The target was small ribosomal subunit protein bS6 from Nitratiruptor sp.

Target sequence: MRHYETLFVLKPTLTDEESKAKFEFIKEVIQNNGGEIVATEDLGVRKLAYPIQKFERGHYYIIYFTAPSHTVLELERIYRITEDVIRFLTIKYETKKDISAWEKMVERAKKLSGQTNSEAKEEANENV

Starting antibody Fv (heavy chain H:, light chain L:, each numbered sequentially): VH: QVQLQESGPGLVKPSQTLSLTCSFSGFSLSDDDVLVGWIRQPSGKGLEWLAYIDYDDDTEYNPSLKSRLTISKDTSKNQVSLKITSVTAADTAVYFCARIGEYGLGYWGQGTLVTVSS VL: DIQMTQSTSSLSASVGDRVTITCRASQRIGYLLAWYQQKPGKAVKLLIYYAKKLQSGVPSRFSGSGSGTDYTLTISSLQQEDFATYFCQQEFDYVWTFGQGTKLEIK

Computed backbone of the complex, before any changes:
């Protein structure tokens, strides 16, 4: 089991519901192929550094997961055939320093996701 | 073989308009997957992005300079041009054009020095 | 704007050395970072994209690493042709920003 981060960008023309459904689909691809979702981030719709497929904006998501290496092969295959995904990259964390950094980002993402997934705002502890 | 080459005036007086041309070969701006952009480097300083243009004339400008910049293309000549109005000494730099592809700025020209001096 | 900082402006090394050049972003950039090599009188060359992926035609002695806001370019065994200036660039935000550059010089 290796530590991974994957970033992908969806077409800005998807509705919020469509984007969320595609995000859940990508999480299922990871889970169905031996991976475990550890944390996620929804970064929202952002202006791209340059247009991709003529889109000037995209909806950014990040998923932190652990998985065997074959999970990433299938994930990237799915990305390439999924028309709504206009950009993606997956990063493997290998060294002790890298894994420590990954754990810190996961911890931050879990705190933010807990706040964003609640309809009622809850004040997170300090140390953001 | 993808190649880009900048040409410009070398010397421009303050308050004038600086005109630059990027001539390229090995690709066409009619290609859906490529854009051409301009980046400059003042002496002893870092790189600063200026603008890009695609095959559909979609343009983007660095917001800090947008009011002074105009980017345009001539697809029949494989050229992209940049104009900078009301130049000052701060516009003295080496100017680069580059092809923007799927993975960023994969091909650059050699750069052309433009000096703004009275 | 996202500030890209290369804290070392100049670095001296000898052929055969392992060299590490660092780049820090003022916020997270999701590994959307590129490394470029600049030599006087020559076209700038893309080395690494997406923080870790090697551009076609770039020697395997170059590698990229990093996490969050901190990224590095490593040259595992420095060659004579590697003496140049190296820049990072973020591709996360539409306003492209570059590091100030690190000049790698012969010791």
């Amino acid at each position: 089991m290796r530590h991974y981060e994957t970033l992908f960008v969806l077409k800005p023309t998807l509705t919020d519901e469509e984007s969320k459904a595609k995000f859940e689909f990508i999480k299922e691809v990871i889970q169905n192929n031996g991976g475990e979702i550890v944390a996620t981030e929804d970064l929202g719709v952002r202006k791209l550094a340059y247009p991709i497929q003529k889109f000037e904006r995209g909806h950014y998501y990040i998923i932190y997961f652990t998985a065997p290496s074959h999970t990433v092969l299938e994930l990237e295959r799915i990305y390439r055939i999924t028309e709504d995904v206009i950009r993606f990259l997956t990063i493997k964390y290998e060294t002790k320093k890298d894994i420590s950094a990954w754990e810190k980002m996961v911890e931050r993402a879990k705190k933010l996701s807990g706040q964003t997934n609640s309809e009622a705002k809850e004040e997170a502890n300090e140390n953001v | 073989q993808v190649q880009l080459q900048e040409s410009g005036p070398g010397l421009v007086k303050p308050s004038q308009t600086l005109s630059l041309t990027c001539s390229f070969s090995g690709f066409s701006l009619s290609d859906d997957d490529v854009l051409v952009g301009w980046i400059r480097q003042p002496s002893g300083k870092g790189l600063e992005w200026l603008a890009y243009i695609d095959y559909d004339d979609d343009t983007e400008y660095n917001p800090s300079l947008k009011s002074r910049l105009t980017i345009s293309k001539d697809t029949s000549k494989n050229q992209v041009s940049l104009k900078i109005t009301s130049v000052t000494a701060a516009d003295t730099a080496v100017y680069f054009c580059a092809r923007i592809g799927e993975y960023g700025l994969g091909y650059w020209g050699q750069g052309t020095l433009v000096t703004v001096s009275s | 704007d996202i500030q890209m900082t290369q804290s070392t402006s100049s670095l001296s090394a000898s052929v055969g050395d392992r060299v590490t050049i660092t780049c820090r972003a003022s916020q997270r950039i999701g590994y959307l970072l590129a490394w470029y090599q600049q030599k006087p009188g020559k076209a700038v060359k893309l080395l690494i994209y997406y923080a870790k992926k090697l551009q076609s035609g770039v020697p395997s002695r170059f590698s990229g690493s990093g996490s969050g806001t901190d990224y590095t370019l490593t040259i595992s065994s420095l060659q004579q042709e590697d003496f140049a200036t190296y820049f990072c660039q973020q591709e996360f935000d539409y306003v492209w920003t570059f590091g100030q550059g690190t000049k790698l010089e012969i010791k």

All structures were modeled, and the effects on binding are estimates that have not been tested experimentally.

## Variant 1: L:Tyr31→Met

L:Tyr31→Met, in CDR-L1, gave parity in predicted affinity with the starting design, which remained the reference. Neither antibody could be placed reliably on the target, so no contacts could be assigned to the ring or its flexible replacement.

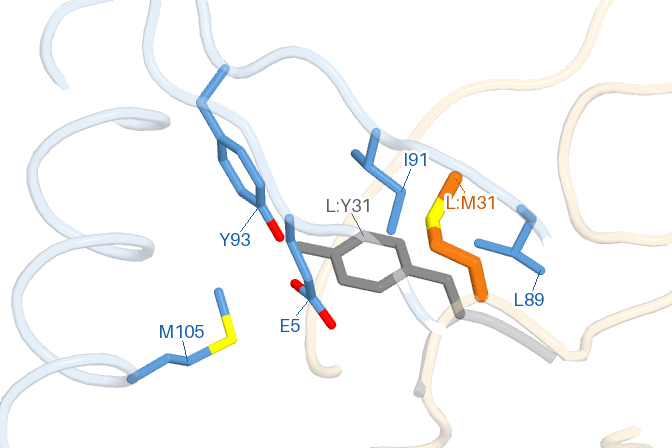
L:Tyr31→Met is shown with the old side chain in gray, the new one in orange, and target Glu5, Leu89, Ile91, Tyr93 and Met105 in blue. The close-ups each come from a single predicted structure, whose polar contacts are dashed; some don't hold up in repeat predictions, and the text doesn't count them.

## Variant 2: H:Ile100→Trp

The CDR-H3 variant H:Ile100→Trp performed worse than the reference in the predictions. The larger indole may have been hard to accommodate, but the binding mode was too uncertain to show this.

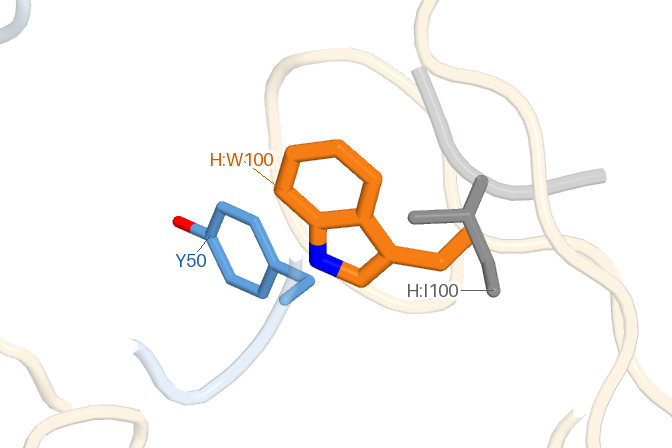
H:Ile100→Trp is shown with target Tyr50.

## Variant 3: L:Trp96→Arg

L:Trp96→Arg, in CDR-L3, was predicted to weaken binding. It exchanged an aromatic ring for a positive charge, although no dependable model of either complex was available to explain the loss.

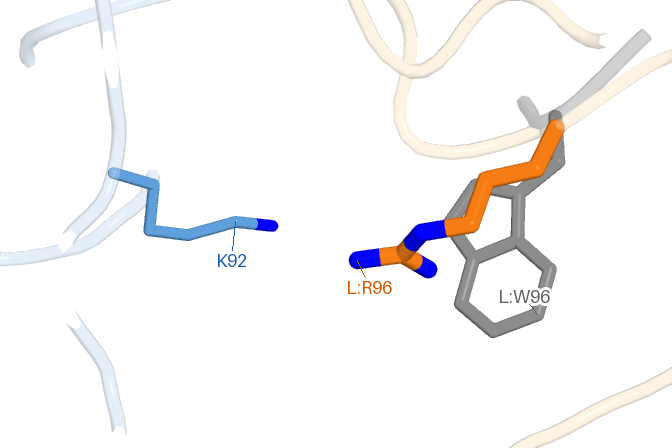
L:Trp96→Arg is shown with target Lys92, the old binder superimposed on the new pose.

## Variant 4: L:Lys52→Asn

If tested, the CDR-L2 mutation L:Lys52→Asn was expected to come out level with the reference. Shortening the side chain and removing its charge left the binding mode unresolved, and the mutation was not kept.

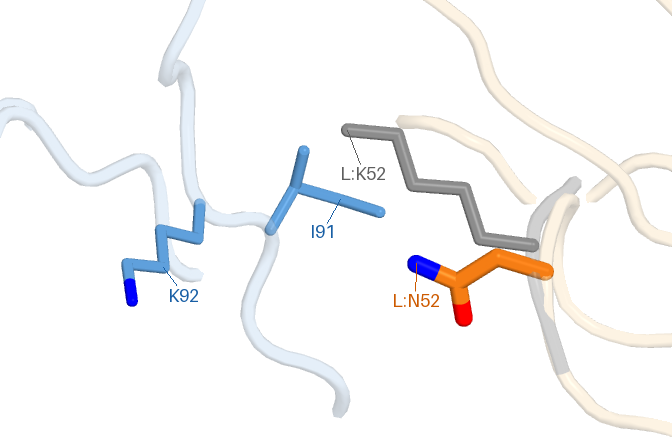
L:Lys52→Asn is shown with target Ile91 and Lys92.

## Variant 5: L:Trp96→Ile

L:Trp96→Ile left predicted affinity about the same and was not retained. Comparison with arginine suggested that this position tolerated an aliphatic side chain better than a positive one, though the antibody's placement remained uncertain.

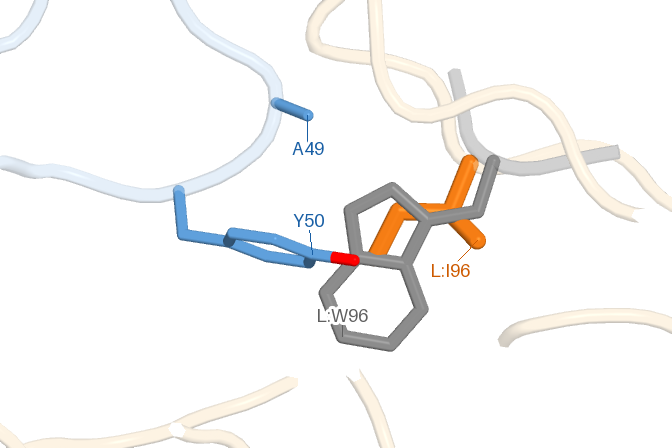
L:Trp96→Ile is shown with target Ala49 and Tyr50.

## Variant 6: H:Tyr52→Ile

The CDR-H2 variant H:Tyr52→Ile was computed to perform worse than the reference. A β-branched side chain replaced a flat ring, but without a settled orientation the loss could not be traced to a contact.

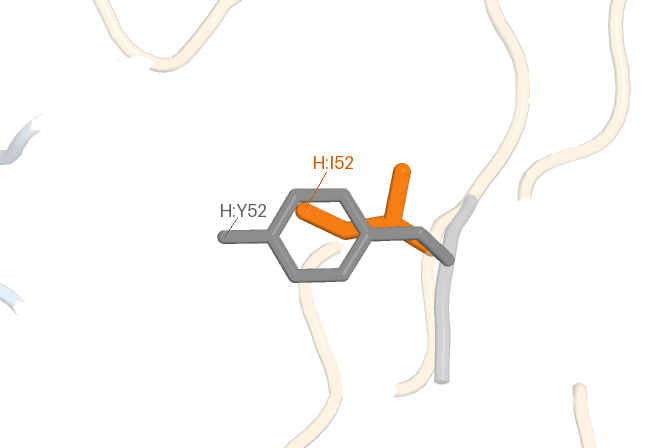
H:Tyr52→Ile is shown with the old binder superimposed on the new pose and no target residue near enough to draw.

## Variant 7: L:Leu32→Phe

L:Leu32→Phe, in CDR-L1, made the antibody a poorer predicted binder. Adding aromatic bulk here did not produce a well-defined complex, and the cause of the loss was unclear.

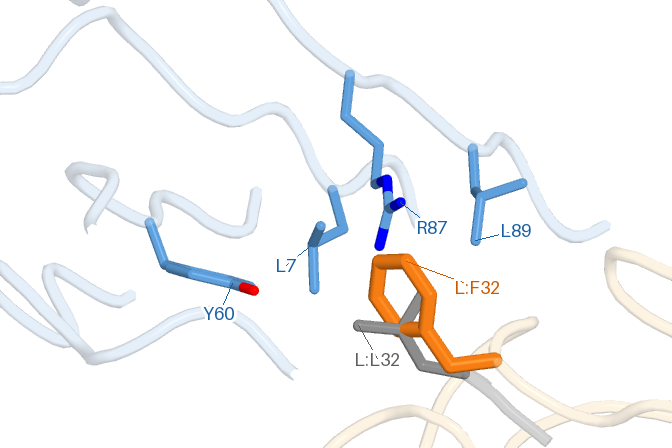
L:Leu32→Phe is shown with target Leu7, Tyr60, Arg87 and Leu89.

## Variant 8: L:Gly30→Phe and L:Asp93→Ser

Together, L:Gly30→Phe in CDR-L1 and L:Asp93→Ser in CDR-L3 were expected to come out ahead of the reference, and both were carried forward. The antibody now had a credible position on the target. L:Phe30 lay against target Leu7, Leu43 and Ile62, a hydrophobic patch on the β-strands, while L:Ser93 only grazed target Ala49.

The ring plausibly covered nonpolar surface that glycine could not, and serine may have avoided the cost of partly burying a charge. Neither mutation was tried alone, so their contributions could not be separated.

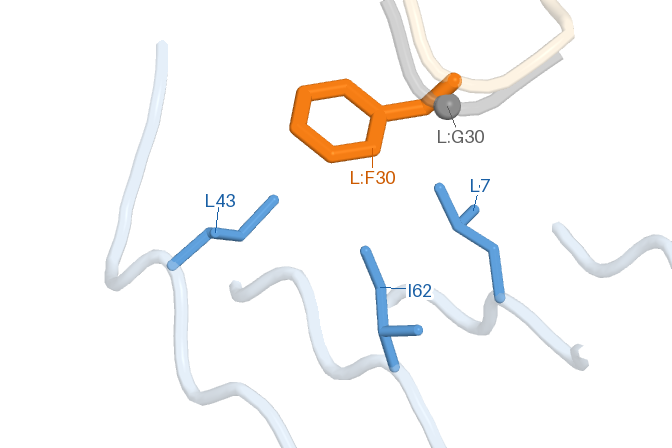
L:Gly30→Phe is shown with target Leu7, Leu43 and Ile62.

## Variant 9: L:Tyr31→Asn

L:Tyr31→Asn brought a gain in predicted affinity and entered the reference. Tyrosine had hydrogen-bonded to target Glu5 and Tyr93 and rested against Glu5, Leu89 and Ile91. Asparagine kept only the Ile91 contact. Elsewhere, H:Asp56 met target Lys54, and H:Glu60 approached the like-charged target Glu56.

These contacts did not readily explain the gain. A compact polar residue may have let the antibody seat better; methionine had made no difference, albeit in the starting background.

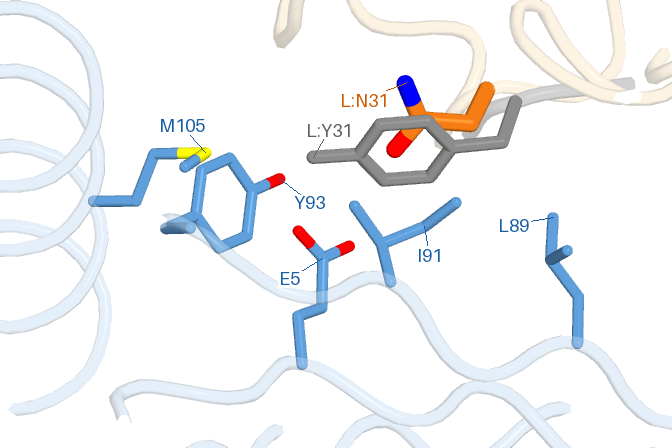
L:Tyr31→Asn is shown with target Glu5, Leu89, Ile91 and Tyr93.

## Variant 10: H:Tyr52→Gly

The H:Tyr52→Gly variant fared worse than the reference in modeled binding. The ring had lain against Tyr50 and Pro51 in a target loop, whereas glycine made no consistent contact. The backbone hydrogen bond from H:Gly104 to target Tyr50 also disappeared. New contacts with this loop from H:Asp33, H:Leu35 and H:Glu60 apparently did not compensate for the missing aromatic surface.

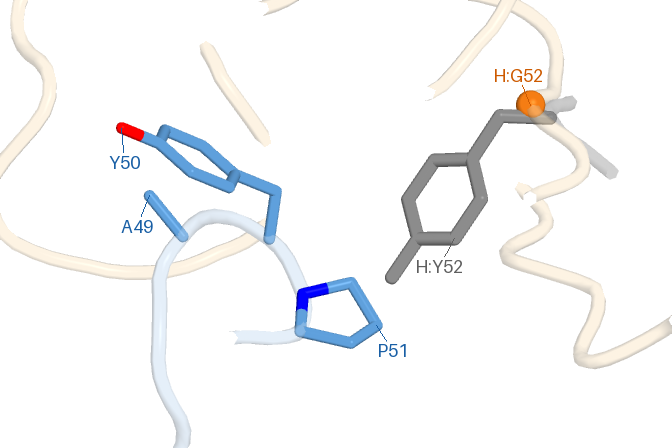
H:Tyr52→Gly is shown with target Ala49, Tyr50 and Pro51.

## Variant 11: L:Tyr94→Phe

L:Tyr94→Phe, in CDR-L3, was predicted to make the antibody bind less well. Without its hydroxyl, the residue still touched target Lys47 but no longer Ala49. H:Tyr52 also lost contact with target Tyr50, and H:Asp56 lost its salt bridge to target Lys54. These wider losses may have outweighed new hydrogen bonds from H:Asp33 to the target Lys54 backbone and from L:Asn31 to target Tyr93.

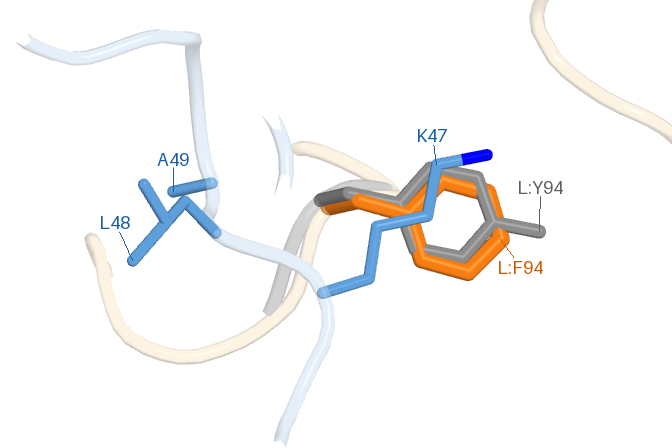
L:Tyr94→Phe is shown with target Lys47, Leu48 and Ala49.

## Variant 12: L:Arg28→His

The CDR-L1 mutation L:Arg28→His was expected to finish slightly ahead of the reference and was adopted. Arginine had formed a salt bridge with target Glu41 but also lay against the positively charged Arg108 of a target helix. Histidine kept the Arg108 contact and gave up the bridge.

Being mostly neutral, histidine probably relieved repulsion. The lost bridge, along with lost contacts of H:Asp56 with target Lys54 and L:Tyr94 with target Ala49, may have limited the benefit.

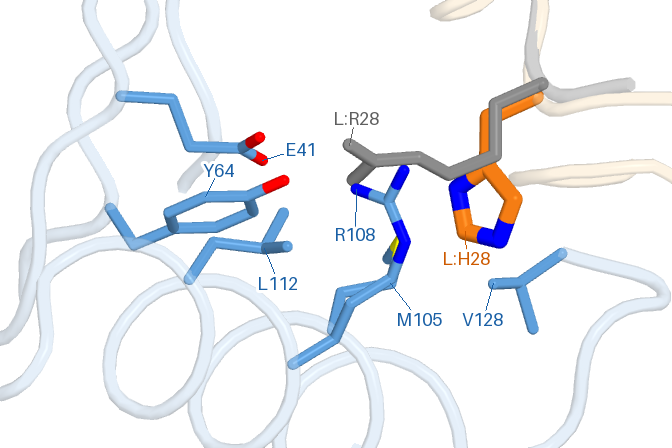
L:Arg28→His is shown with target residues including Glu41 and Arg108.

## Variant 13: H:Asp33→Arg

H:Asp33→Arg, in CDR-H1, caused a loss of predicted affinity. Aspartate had brushed target Gln53 and Lys54, and arginine only skimmed Gln53. H:Asp54 and H:Asp58 gained salt bridges to target Lys54, but L:Phe30, L:Ser67 and L:Phe92 parted from target Leu7, Tyr93 and Leu43, respectively. The charge reversal seemed to trade light-chain packing for less valuable ion pairs.

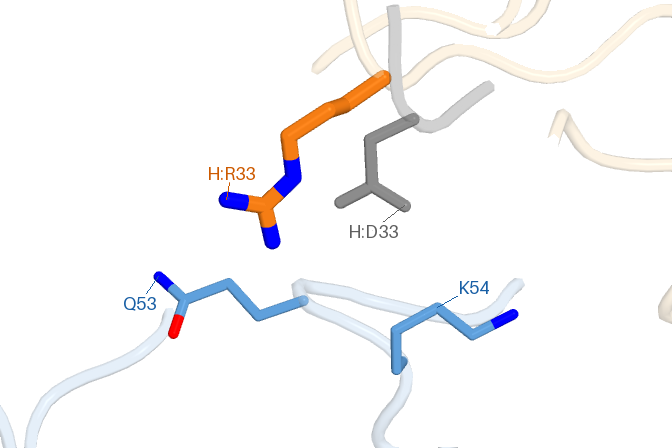
H:Asp33→Arg is shown with target Gln53 and Lys54.

## Variant 14: L:Phe92→Gln

The CDR-L3 variant L:Phe92→Gln was predicted to perform worse than the reference. Phenylalanine had nestled against target Leu43, Arg46 and Tyr60, whereas glutamine offered only a hydrogen bond to Arg46. L:Phe30 also lost target Leu7, and the salt bridge from H:Asp56 to target Lys54 broke. New heavy-chain hydrogen bonds to target Tyr50 and Gln53 did not rescue the variant, suggesting that the ring's broad nonpolar face mattered more.

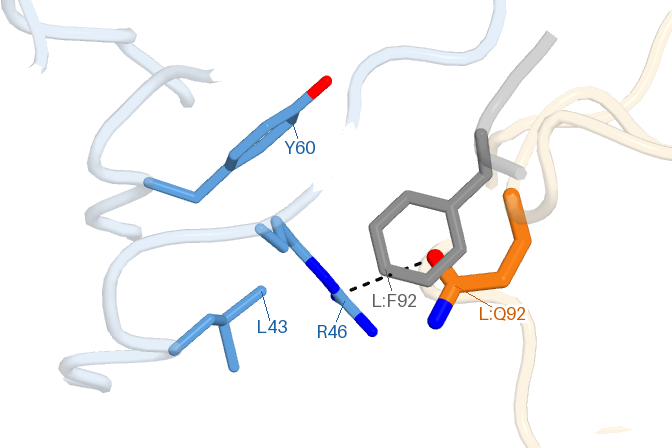
L:Phe92→Gln is shown with target Leu43, Arg46 and Tyr60.

## Variant 15: H:Tyr52→Val

H:Tyr52→Val made computed binding far worse. With the ring that had contacted target Tyr50 and Pro51 removed, the complex could no longer be modeled reliably. Isoleucine, glycine and valine had all fallen short, suggesting a need for tyrosine's reach and flat shape. The contacts did not explain why valine was so costly.

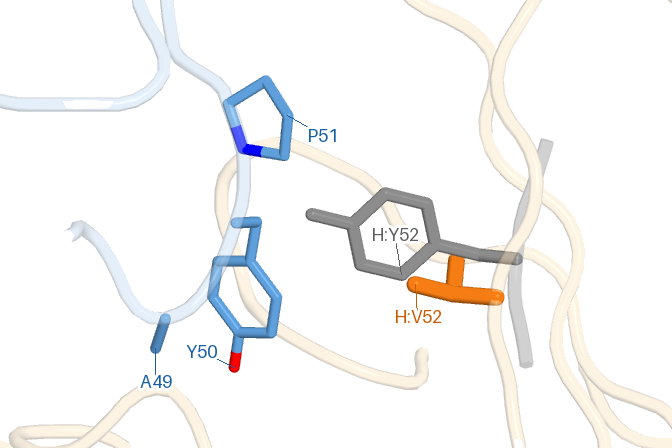
H:Tyr52→Val is shown with target Ala49, Tyr50 and Pro51.

## Variant 16: L:Trp96→Leu

L:Trp96→Leu was expected to come out far ahead of the reference and was carried forward. Tryptophan had touched target Ala49 and Tyr50 and hydrogen-bonded to the Ala49 backbone. Leucine retained only the packing against Ala49, but L:Leu32 now reached target Tyr60 and Arg87.

A smaller hydrophobic residue may have allowed the light chain to settle against the strands. Isoleucine had given no gain in the starting design, so the benefit probably depended on leucine's shape, the intervening mutations, or both.

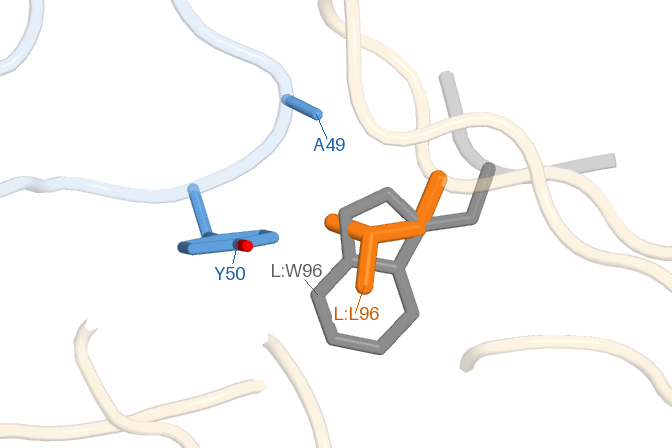
L:Trp96→Leu is shown with target Ala49 and Tyr50.

## Variant 17: H:Glu102→Asp

H:Glu102→Asp, in CDR-H3, gave a slight loss of predicted affinity and was not kept. The glutamate's backbone had hydrogen-bonded to target Tyr50, while aspartate made only marginal contact with target Tyr50 and Arg87. H:Gly101 supplied a replacement backbone bond, but L:Leu32 withdrew from target Tyr60, Arg87 and Leu89, which may account for the small penalty.

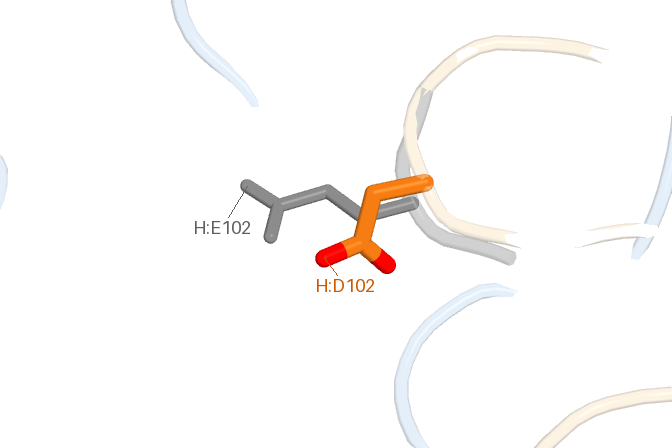
H:Glu102→Asp is shown with no target residue near enough to draw.

## Final design and target preferences

Variant 16 was the best design overall, with far better predicted binding than the start and a confidently modeled interface. It carried L:Arg28→His, L:Gly30→Phe, L:Tyr31→Asn, L:Asp93→Ser and L:Trp96→Leu.

Final sequence: VH: QVQLQESGPGLVKPSQTLSLTCSFSGFSLSDDDVLVGWIRQPSGKGLEWLAYIDYDDDTEYNPSLKSRLTISKDTSKNQVSLKITSVTAADTAVYFCARIGEYGLGYWGQGTLVTVSS VL: DIQMTQSTSSLSASVGDRVTITCRASQHIFNLLAWYQQKPGKAVKLLIYYAKKLQSGVPSRFSGSGSGTDYTLTISSLQQEDFATYFCQQEFSYVLTFGQGTKLEIK

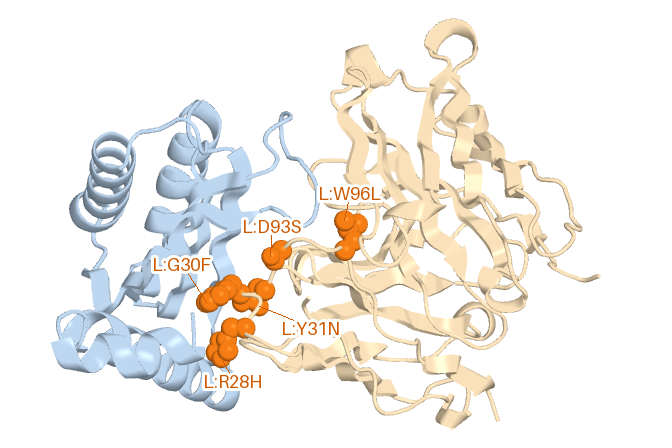
The final complex is shown with the target in pale blue, the binder in pale orange, and side chains that differ from the start as orange spheres.

On the target's strands, the predictions favored hydrophobic coverage: aromatic L:Phe30 over Leu7, Leu43 and Ile62, aromatic L:Phe92 over Leu43, Arg46 and Tyr60, and aliphatic L:Leu32 against Leu7, Tyr60, Arg87 and Leu89. Alongside these, they preferred compact, polar L:Asn31 near target Ile91 and Tyr93 and, slightly, histidine over arginine at L:28 beside target Arg108.

At the target loop, the favored design held Tyr50 and Pro51 with the ring of H:Tyr52. Target Tyr50 was further enclosed by H:Ile100 and by hydrogen bonds with L:Glu91 and the CDR-H3 backbone. Medium-sized, nonpolar L:Leu96 met target Ala49, while L:Ser93 and L:Tyr94 hydrogen-bonded to the target backbone around Lys47. Acidic H:Asp56 and H:Glu60 paired with target Lys54 and Lys47, respectively.

The predictions disfavored removing the rings at H:52 or L:92 or the hydroxyl at L:94, adding aromatic bulk at L:32 or H:100, placing arginine at H:33 or L:96 and, mildly, shortening H:Glu102. Extra hydrogen bonds or salt bridges were generally a poor exchange for packing on the strands.